# Binder variants against a WYL domain-containing protein

The target is a WYL domain-containing protein.

Target sequence: MHMDTGELKSHKHDTISLLEIVSMEGRYYMARFYLDGQGYVLTDPHDKPVLFSGACAVREYFHDYQVASTEVIPPTGTDEMIGMPDSSGETMRVPL

Starting binder sequence: SIYEELAFKKLSKIFNLAVDLRHTFRKYDSDEDDKKIKRLVKEIFETADELIKLLKEFLKAAPGKKKWVAFVAMLAGENVIFAGKILKEVENN

Predicted complex (target, then binder):
Amino acid sequence: MHMDTGELKSHKHDTISLLEIVSMEGRYYMARFYLDGQGYVLTDPHDKPVLFSGACAVREYFHDYQVASTEVIPPTGTDEMIGMPDSSGETMRVPL
Amino acid sequence: SIYEELAFKKLSKIFNLAVDLRHTFRKYDSDEDDKKIKRLVKEIFETADELIKLLKEFLKAAPGKKKWVAFVAMLAGENVIFAGKILKEVENN
């Protein structure tokens, strides 16, 4: 699902259970977040994902929100997956 | 592993410092903000240096973790570059 920046402001007192900072090709990041068991992509008012120039910028954007957990997701995990093949099925995520 | 846990803790500290640095610089107004910015930048650089040393040791112990090490180092590097740019702006004040 998508949630625009304006709609997100109405949830300032809600708890975001997980903020995912998704690494994109070209040194851009987008934000995915979970509210009440539902996942959202942060978009602008035109339903386009907001692109951030750094992972820290995403975390700064959500600074005023109640975020329980934050993780950074590497780009395209299949062939660039960082982790052990013998890991218990866990994808590589960088907790913050 | 213990290396991974320690690396995540240092990276998390760097990110927290960087958020504080962004907020402080955005509201930059006085000499007290100048001192805080310089302190935050110093802490970012020191923590990143510690992290890089840890990552070098981890790679020696686990050579197969090269891509993981590179990704974590890249994330830390983004924050170091940002901090360096902020410090330059403050020193040219």

Every structure and every effect on binding described here is computed, not measured.

## Trial 1: R22E+F71I

The starting binder is our parent, and it has no reliable docked position from which to read contacts. We reverse the charge of its Arg22, in helix 1, and change Phe71, in helix 3, to isoleucine. Does this weaken or strengthen binding?

Result: It weakens predicted binding, and the parent stays. The variant cannot be placed reliably either, so contacts offer no explanation.

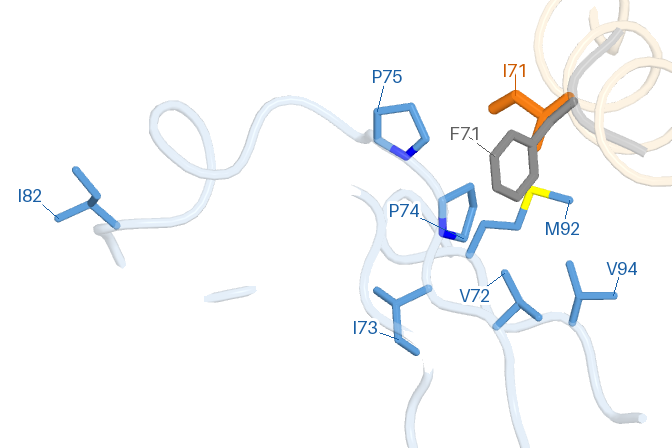
F71I near target Val72, Pro74, Met92 and Val94, with the old side chain gray, the new one orange and target residues blue. Dashes in these pictures mark polar contacts in a single prediction; the text goes by what most predictions agree on, which may be fewer bonds.

## Trial 2: F8E+F71M

Binder Phe8, in helix 1, becomes a charged glutamate, and Phe71 a flexible methionine. Would you expect this to destabilise the complex?

Result: Yes, the complex is predicted to be less stable, so we keep the parent. Losing aromatic surface may matter, but neither design docks clearly enough to tell.

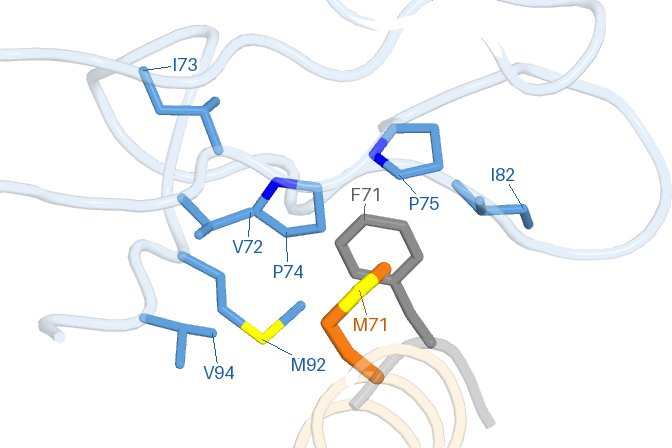
F71M with target residues including Val72, Pro74, Met92 and Val94.

## Trial 3: K65N

Lys65, in a binder loop with no established partners, becomes a neutral asparagine. Should this variant bind worse than the parent?

Result: No, it is expected to bind about as well. Its placement remains uncertain, and the replacement is not carried forward.

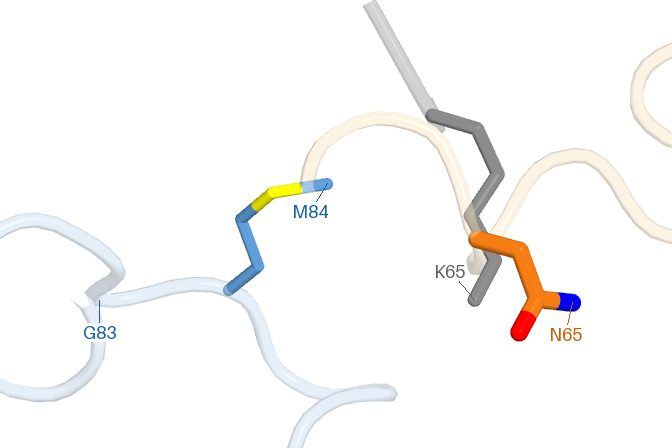
K65N with target Gly83 and Met84.

## Trial 4: N16W+E78Y

Aromatic rings replace two polar binder residues, Asn16 in helix 1 and Glu78 in helix 3. What is your verdict?

Result: Unfavourable, with weaker predicted binding, so the parent stays. There is still no dependable binding mode to show which replacement is responsible.

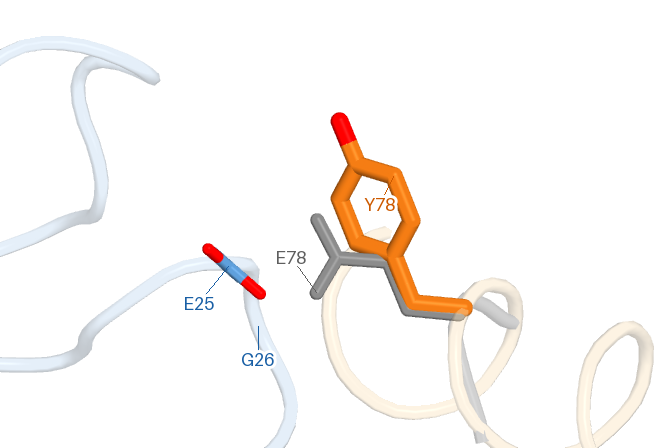
E78Y with target Glu25 and Gly26, the old binder superimposed on the new pose.

## Trial 5: S12L+F71W

Binder Ser12, in helix 1, grows into leucine, and Phe71 into tryptophan. With this added bulk, does the binder hold the target more or less avidly?

Result: Less avidly, according to the prediction, and we drop the pair. The docking remains unresolved, as does the cause.

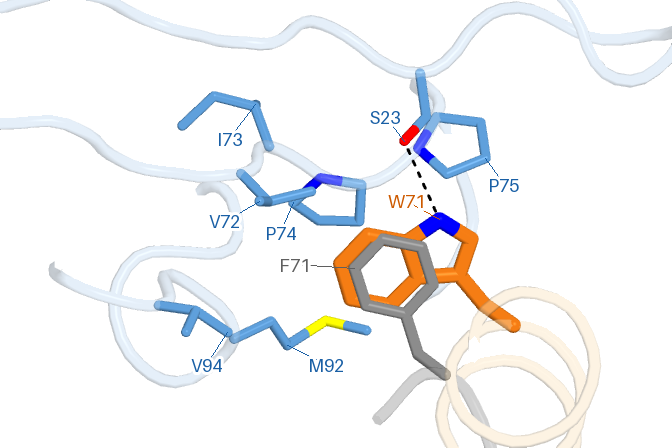
F71W with target residues including Ser23, Val72, Pro74, Met92 and Val94.

## Trial 6: H23R

Binder His23, in helix 1, has no contacts we can trust. Does a longer, positively charged arginine here weaken or strengthen binding?

Result: It greatly strengthens predicted binding, and this variant becomes the parent. The binder now takes a well-defined position, with Arg23 against target Glu60 and His63. Arginine's reach and charge probably suit this acidic patch better than a shorter, mostly neutral histidine does.

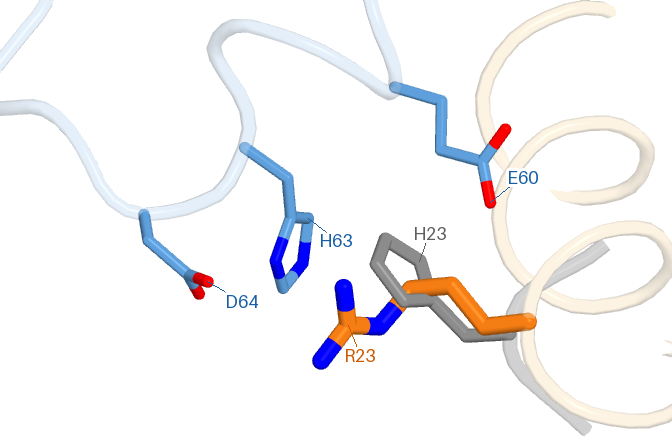
H23R with target Glu60, His63 and Asp64.

## Trial 7: N16S+E78S

Binder Asn16 only grazes target Arg59. Binder Glu78 rests against target Tyr29 and hydrogen-bonds to it and to the backbone of Ala55. Would you expect serines at both positions to destabilise the complex?

Result: Yes, the modelled complex is severely destabilised, and the parent stays. The binder no longer has a clear placement. Serine is probably too short for Glu78's hydrogen bonds, though this trial cannot separate the two replacements.

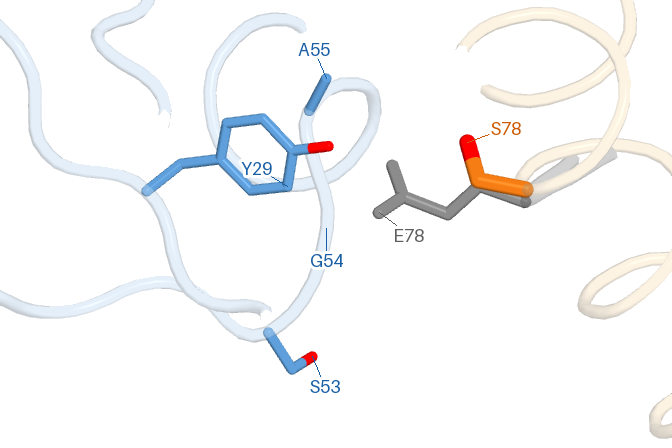
E78S with target Tyr29, Ser53, Gly54 and Ala55.

## Trial 8: R22T

Binder Arg22 lies along a target helix, touching Cys56, Ala57 and Glu60. Should a variant with threonine here bind worse than the parent?

Result: Yes, it is predicted to bind worse, and we set it aside. Thr22 reaches only target Glu60. Binder Arg23 gains a salt bridge to that glutamate and binder Phe71 meets target Met92, but these apparently do not make up for losing the long, charged side chain.

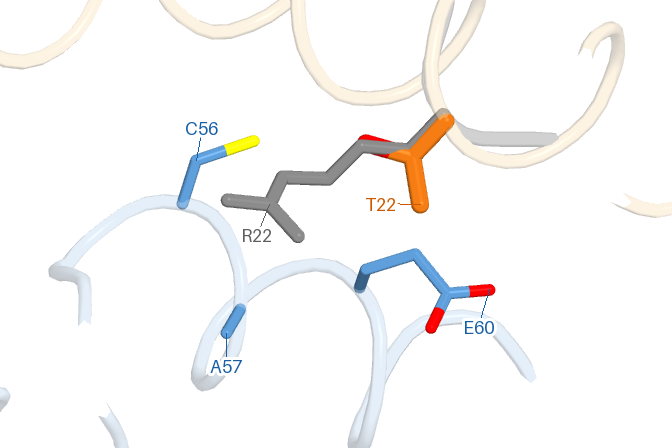
R22T with target Cys56, Ala57 and Glu60.

## Trial 9: N16D+D34V

Binder Asn16, which just brushes target Arg59, becomes aspartate. Binder Asp34, in helix 2 and without a lasting target contact, becomes valine. What is the verdict?

Result: Favourable: predicted binding improves, and both replacements enter the parent. Asp16 forms a salt bridge with target Arg59, Val34 stays off the interface, and binder Arg22 loses touch with target Cys56. The new charge pair is the likelier explanation, but neither replacement is tested alone.

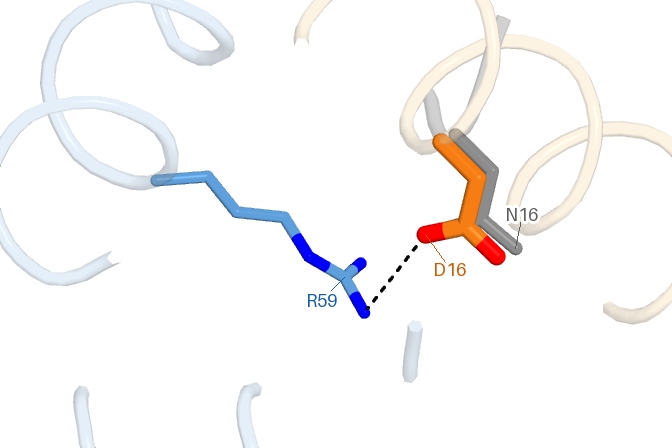
N16D with target Arg59.

## Trial 10: R23H

In this parent, binder Arg23 lies against target Glu60 and His63 and forms a salt bridge with Asp64. With histidine restored, does the binder hold on more or less avidly?

Result: Far less avidly, the prediction says, so Arg23 stays. His23 makes only a glancing contact with target Glu60, which supports the idea that this position needs length and positive charge.

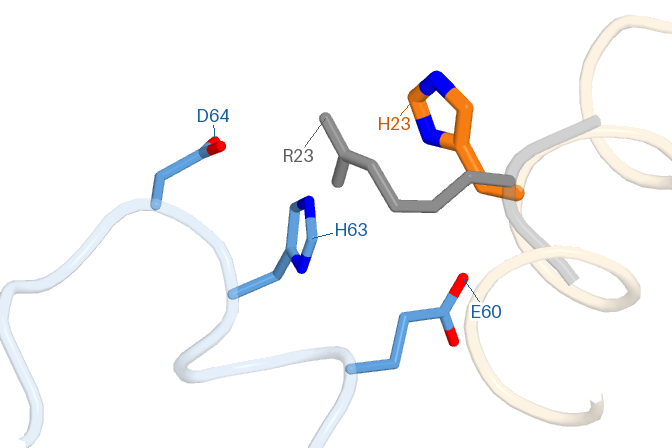
R23H with target Glu60, His63 and Asp64.

## Trial 11: R22K+R26L

Binder Arg22 and Arg26, a turn apart in helix 1, both form salt bridges with target Glu60, and Arg22 also leans on Ala57 and Glu60. Does changing them to lysine and leucine weaken or strengthen binding?

Result: It sharply weakens predicted binding, and both arginines stay. Lys22 still touches target Glu60, Leu26 has no persistent partner, and neither forms a salt bridge. That loss plausibly outweighs a new bridge from binder Arg23 to Glu60 and a contact between binder Phe71 and target Ser23. Each replacement's share is unknown.

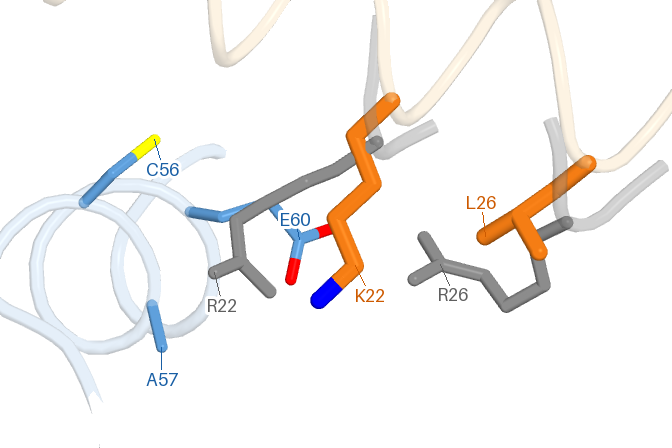
R22K+R26L with target Cys56, Ala57 and Glu60.

## Trial 12: R22N

Now binder Arg22, with its contact to target Ala57 and salt bridge to Glu60, changes alone. Would you expect asparagine to destabilise the complex?

Result: Yes, computed stability falls, and the parent stays. Asn22 touches and hydrogen-bonds to target Glu60 but misses Ala57. As with threonine, a short neutral side chain seems a poor substitute for arginine.

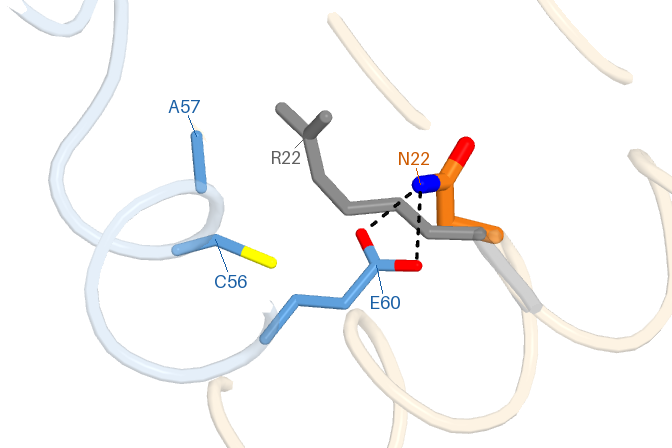
R22N with target Cys56, Ala57 and Glu60.

## Trial 13: K65A+N79F

Binder Lys65 sits against target Asp86 in a salt bridge, while binder Asn79, in helix 3, skims target Cys56. Should a variant with alanine and phenylalanine in their places bind worse?

Result: Yes, it is expected to bind far worse, and we discard it. It has no trustworthy docked position. The lost charge pair could be responsible, or a bulky ring crowding target Cys56, or both.

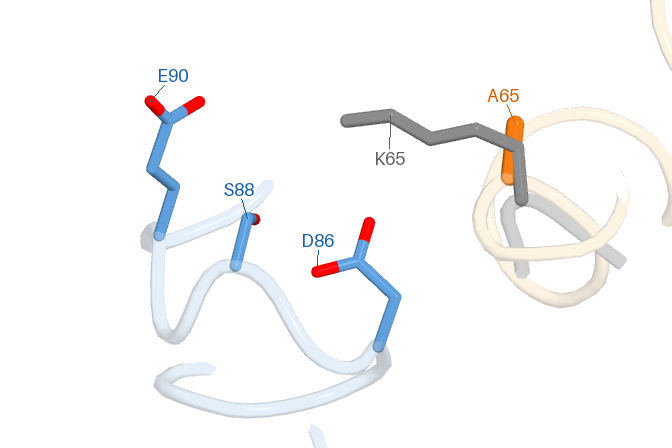
K65A with target Asp86, Ser88 and Glu90, the variant superimposed on the parent's pose.

## Trial 14: L11R

Binder Leu11, in helix 1, makes a hydrophobic contact with Leu96 at the end of the target chain. What is your verdict on arginine here?

Result: Favourable: modelled binding improves, and this becomes the parent. Arg11 lies against target Val94 and hydrogen-bonds to the backbone of Pro95. Binder Phe8 shifts from target Val94 to Leu96, while binder Ser12 loses its packing and hydrogen bond to Leu96. Binder Val72 gains target Val94, and binder Arg22 regains target Cys56. Arginine offers both a nonpolar stalk and a hydrogen-bonding tip, which may explain the gain together with this repacking.

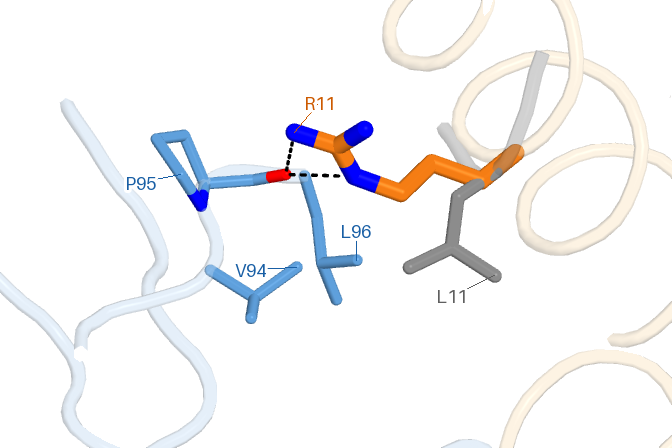
L11R with target Val94, Pro95 and Leu96.

## Trial 15: F8S

The ring of binder Phe8 now rests on target Pro95 and Leu96. After a change to serine, does the binder hold on more or less avidly?

Result: Less avidly, by prediction, so Phe8 stays. Ser8 finds no steady partner, and binder Val72 loses target Val94. In this parent, the ring appears to help secure the target's nonpolar tail.

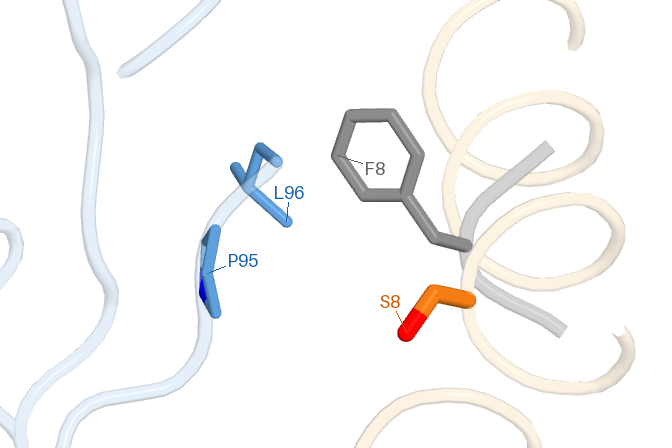
F8S with target Pro95 and Leu96.

## Trial 16: F15I

Binder Phe15, in helix 1, spans Ala55, Cys56 and Arg59 of the target helix and Leu96 of the tail. Does isoleucine weaken or strengthen binding?

Result: It greatly weakens predicted binding, and Phe15 stays. Ile15 keeps these partners except Ala55. Binder Arg22 trades packing for a salt bridge at target Glu60, and binder Val19 gains target Cys56, but binder Arg23 and Glu78 lose their packing against target His63 and Gly54, respectively. A smaller, branched side chain probably fills the ring's space poorly and unsettles the surrounding interface.

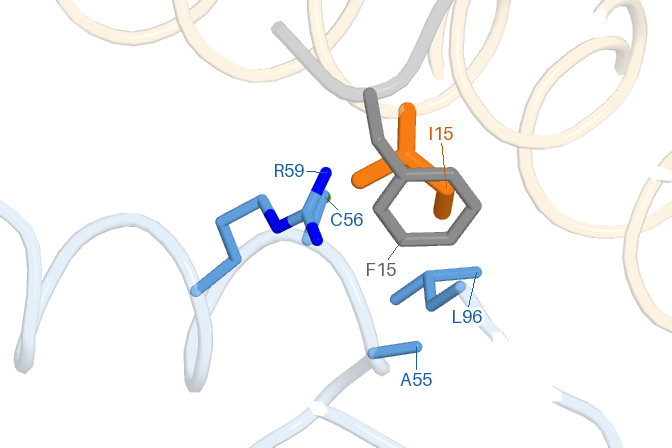
F15I with target Ala55, Cys56, Arg59 and Leu96.

## Trial 17: E78N

Binder Glu78 nestles against target Tyr29 and Gly54, hydrogen-bonding to Tyr29 and the Ala55 backbone. Would you expect asparagine to destabilise the complex?

Result: Yes, the predicted loss is large, and we keep Glu78. The variant cannot be docked with confidence. Asparagine can form hydrogen bonds too, so the site likely needs glutamate's length, its charge, or both.

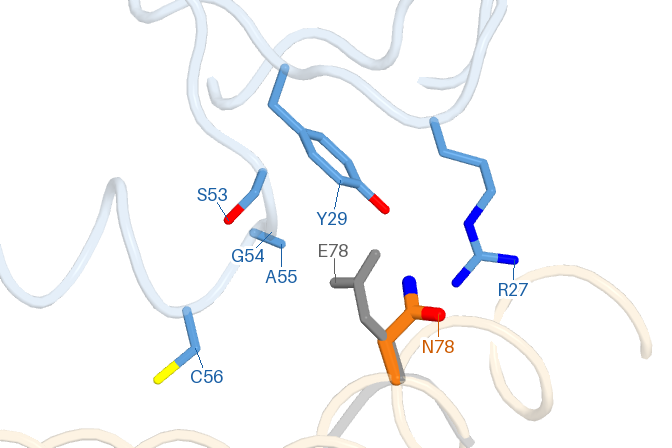
E78N with target residues including Tyr29, Gly54 and Ala55, the variant superimposed on the parent's pose.

## Trial 18: R11W

Binder Arg11 touches target Val94 and hydrogen-bonds to the Pro95 backbone. Should a tryptophan variant bind worse than the parent?

Result: Yes, far worse in the prediction, so Arg11 stays. No reliable binding mode remains. Since leucine allows docking from this position, the trouble is probably the rigid bulk of tryptophan more than the missing charge.

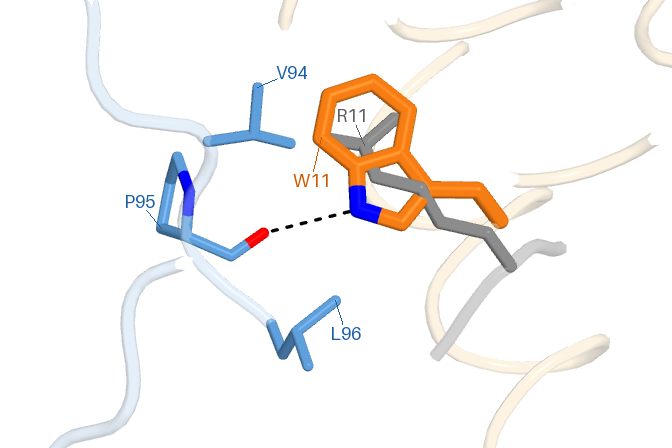
R11W with target Val94, Pro95 and Leu96.

## Trial 19: F8S+R11L

Binder Phe8, on target Pro95 and Leu96, becomes serine, while binder Arg11, on target Val94 and Pro95, returns to leucine. What is the verdict on the combination?

Result: Neutral. Predicted binding is about unchanged, and the parent stays. Ser8 now touches target Pro95 and hydrogen-bonds to its backbone, while binder Leu11 and Ser12 meet target Leu96. Further off, binder Arg22 gains a salt bridge to target Glu60, binder Phe71 reaches target Ile73, and binder Glu78 loses target Gly54. Either replacement alone ranks below the parent, but together positions 8 and 11 seem to exchange their packing and hydrogen-bonding roles.

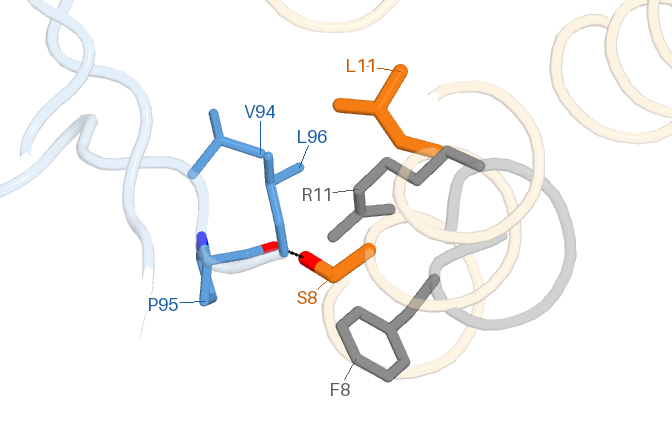
F8S+R11L with target Val94, Pro95 and Leu96.

## What the target wants from a binder

The best design in the series carries L11R+N16D+H23R+D34V. It is predicted to bind far better than the start, through a confidently modelled interface.

Final binder sequence: SIYEELAFKKRSKIFDLAVDLRRTFRKYDSDEDVKKIKRLVKEIFETADELIKLLKEFLKAAPGKKKWVAFVAMLAGENVIFAGKILKEVENN

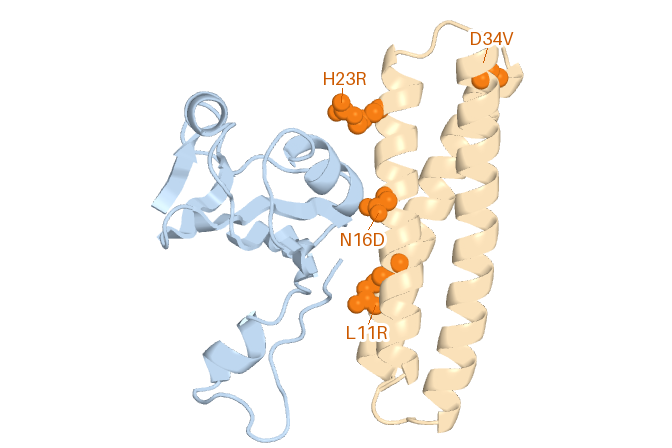
The final complex, with the target pale blue, the binder pale orange and side chains that differ from the start as orange spheres.

The predictions favour long, positive side chains facing the target's Glu60, His63 and Asp64. Binder Arg23 has the strongest evidence, Arg22 outperforms shorter neutral residues, and Arg26 adds a salt bridge. Nearby, they favour phenylalanine at binder position 15, between the target helix and Leu96. An aspartate at 16 pairs with target Arg59, although its benefit is seen only alongside D34V.

On helix 3, the predictions favour glutamate at binder position 78, reaching target Tyr29 and the Ala55 backbone. Binder Trp68, Phe71, Val72 and Leu75 cover the nonpolar patch of target Val72, Pro74, Met92 and Val94, though none is tested alone. The target's tail seems to prefer packing on Leu96 combined with a hydrogen bond to the Pro95 backbone, supplied by binder Phe8 with Arg11 or, about equally well, by Ser8 with Leu11.

The predictions argue against shortening binder Arg22, Arg23 or Glu78, trading Phe15 for isoleucine, placing tryptophan at 11, or putting serine at 8 while Arg11 remains.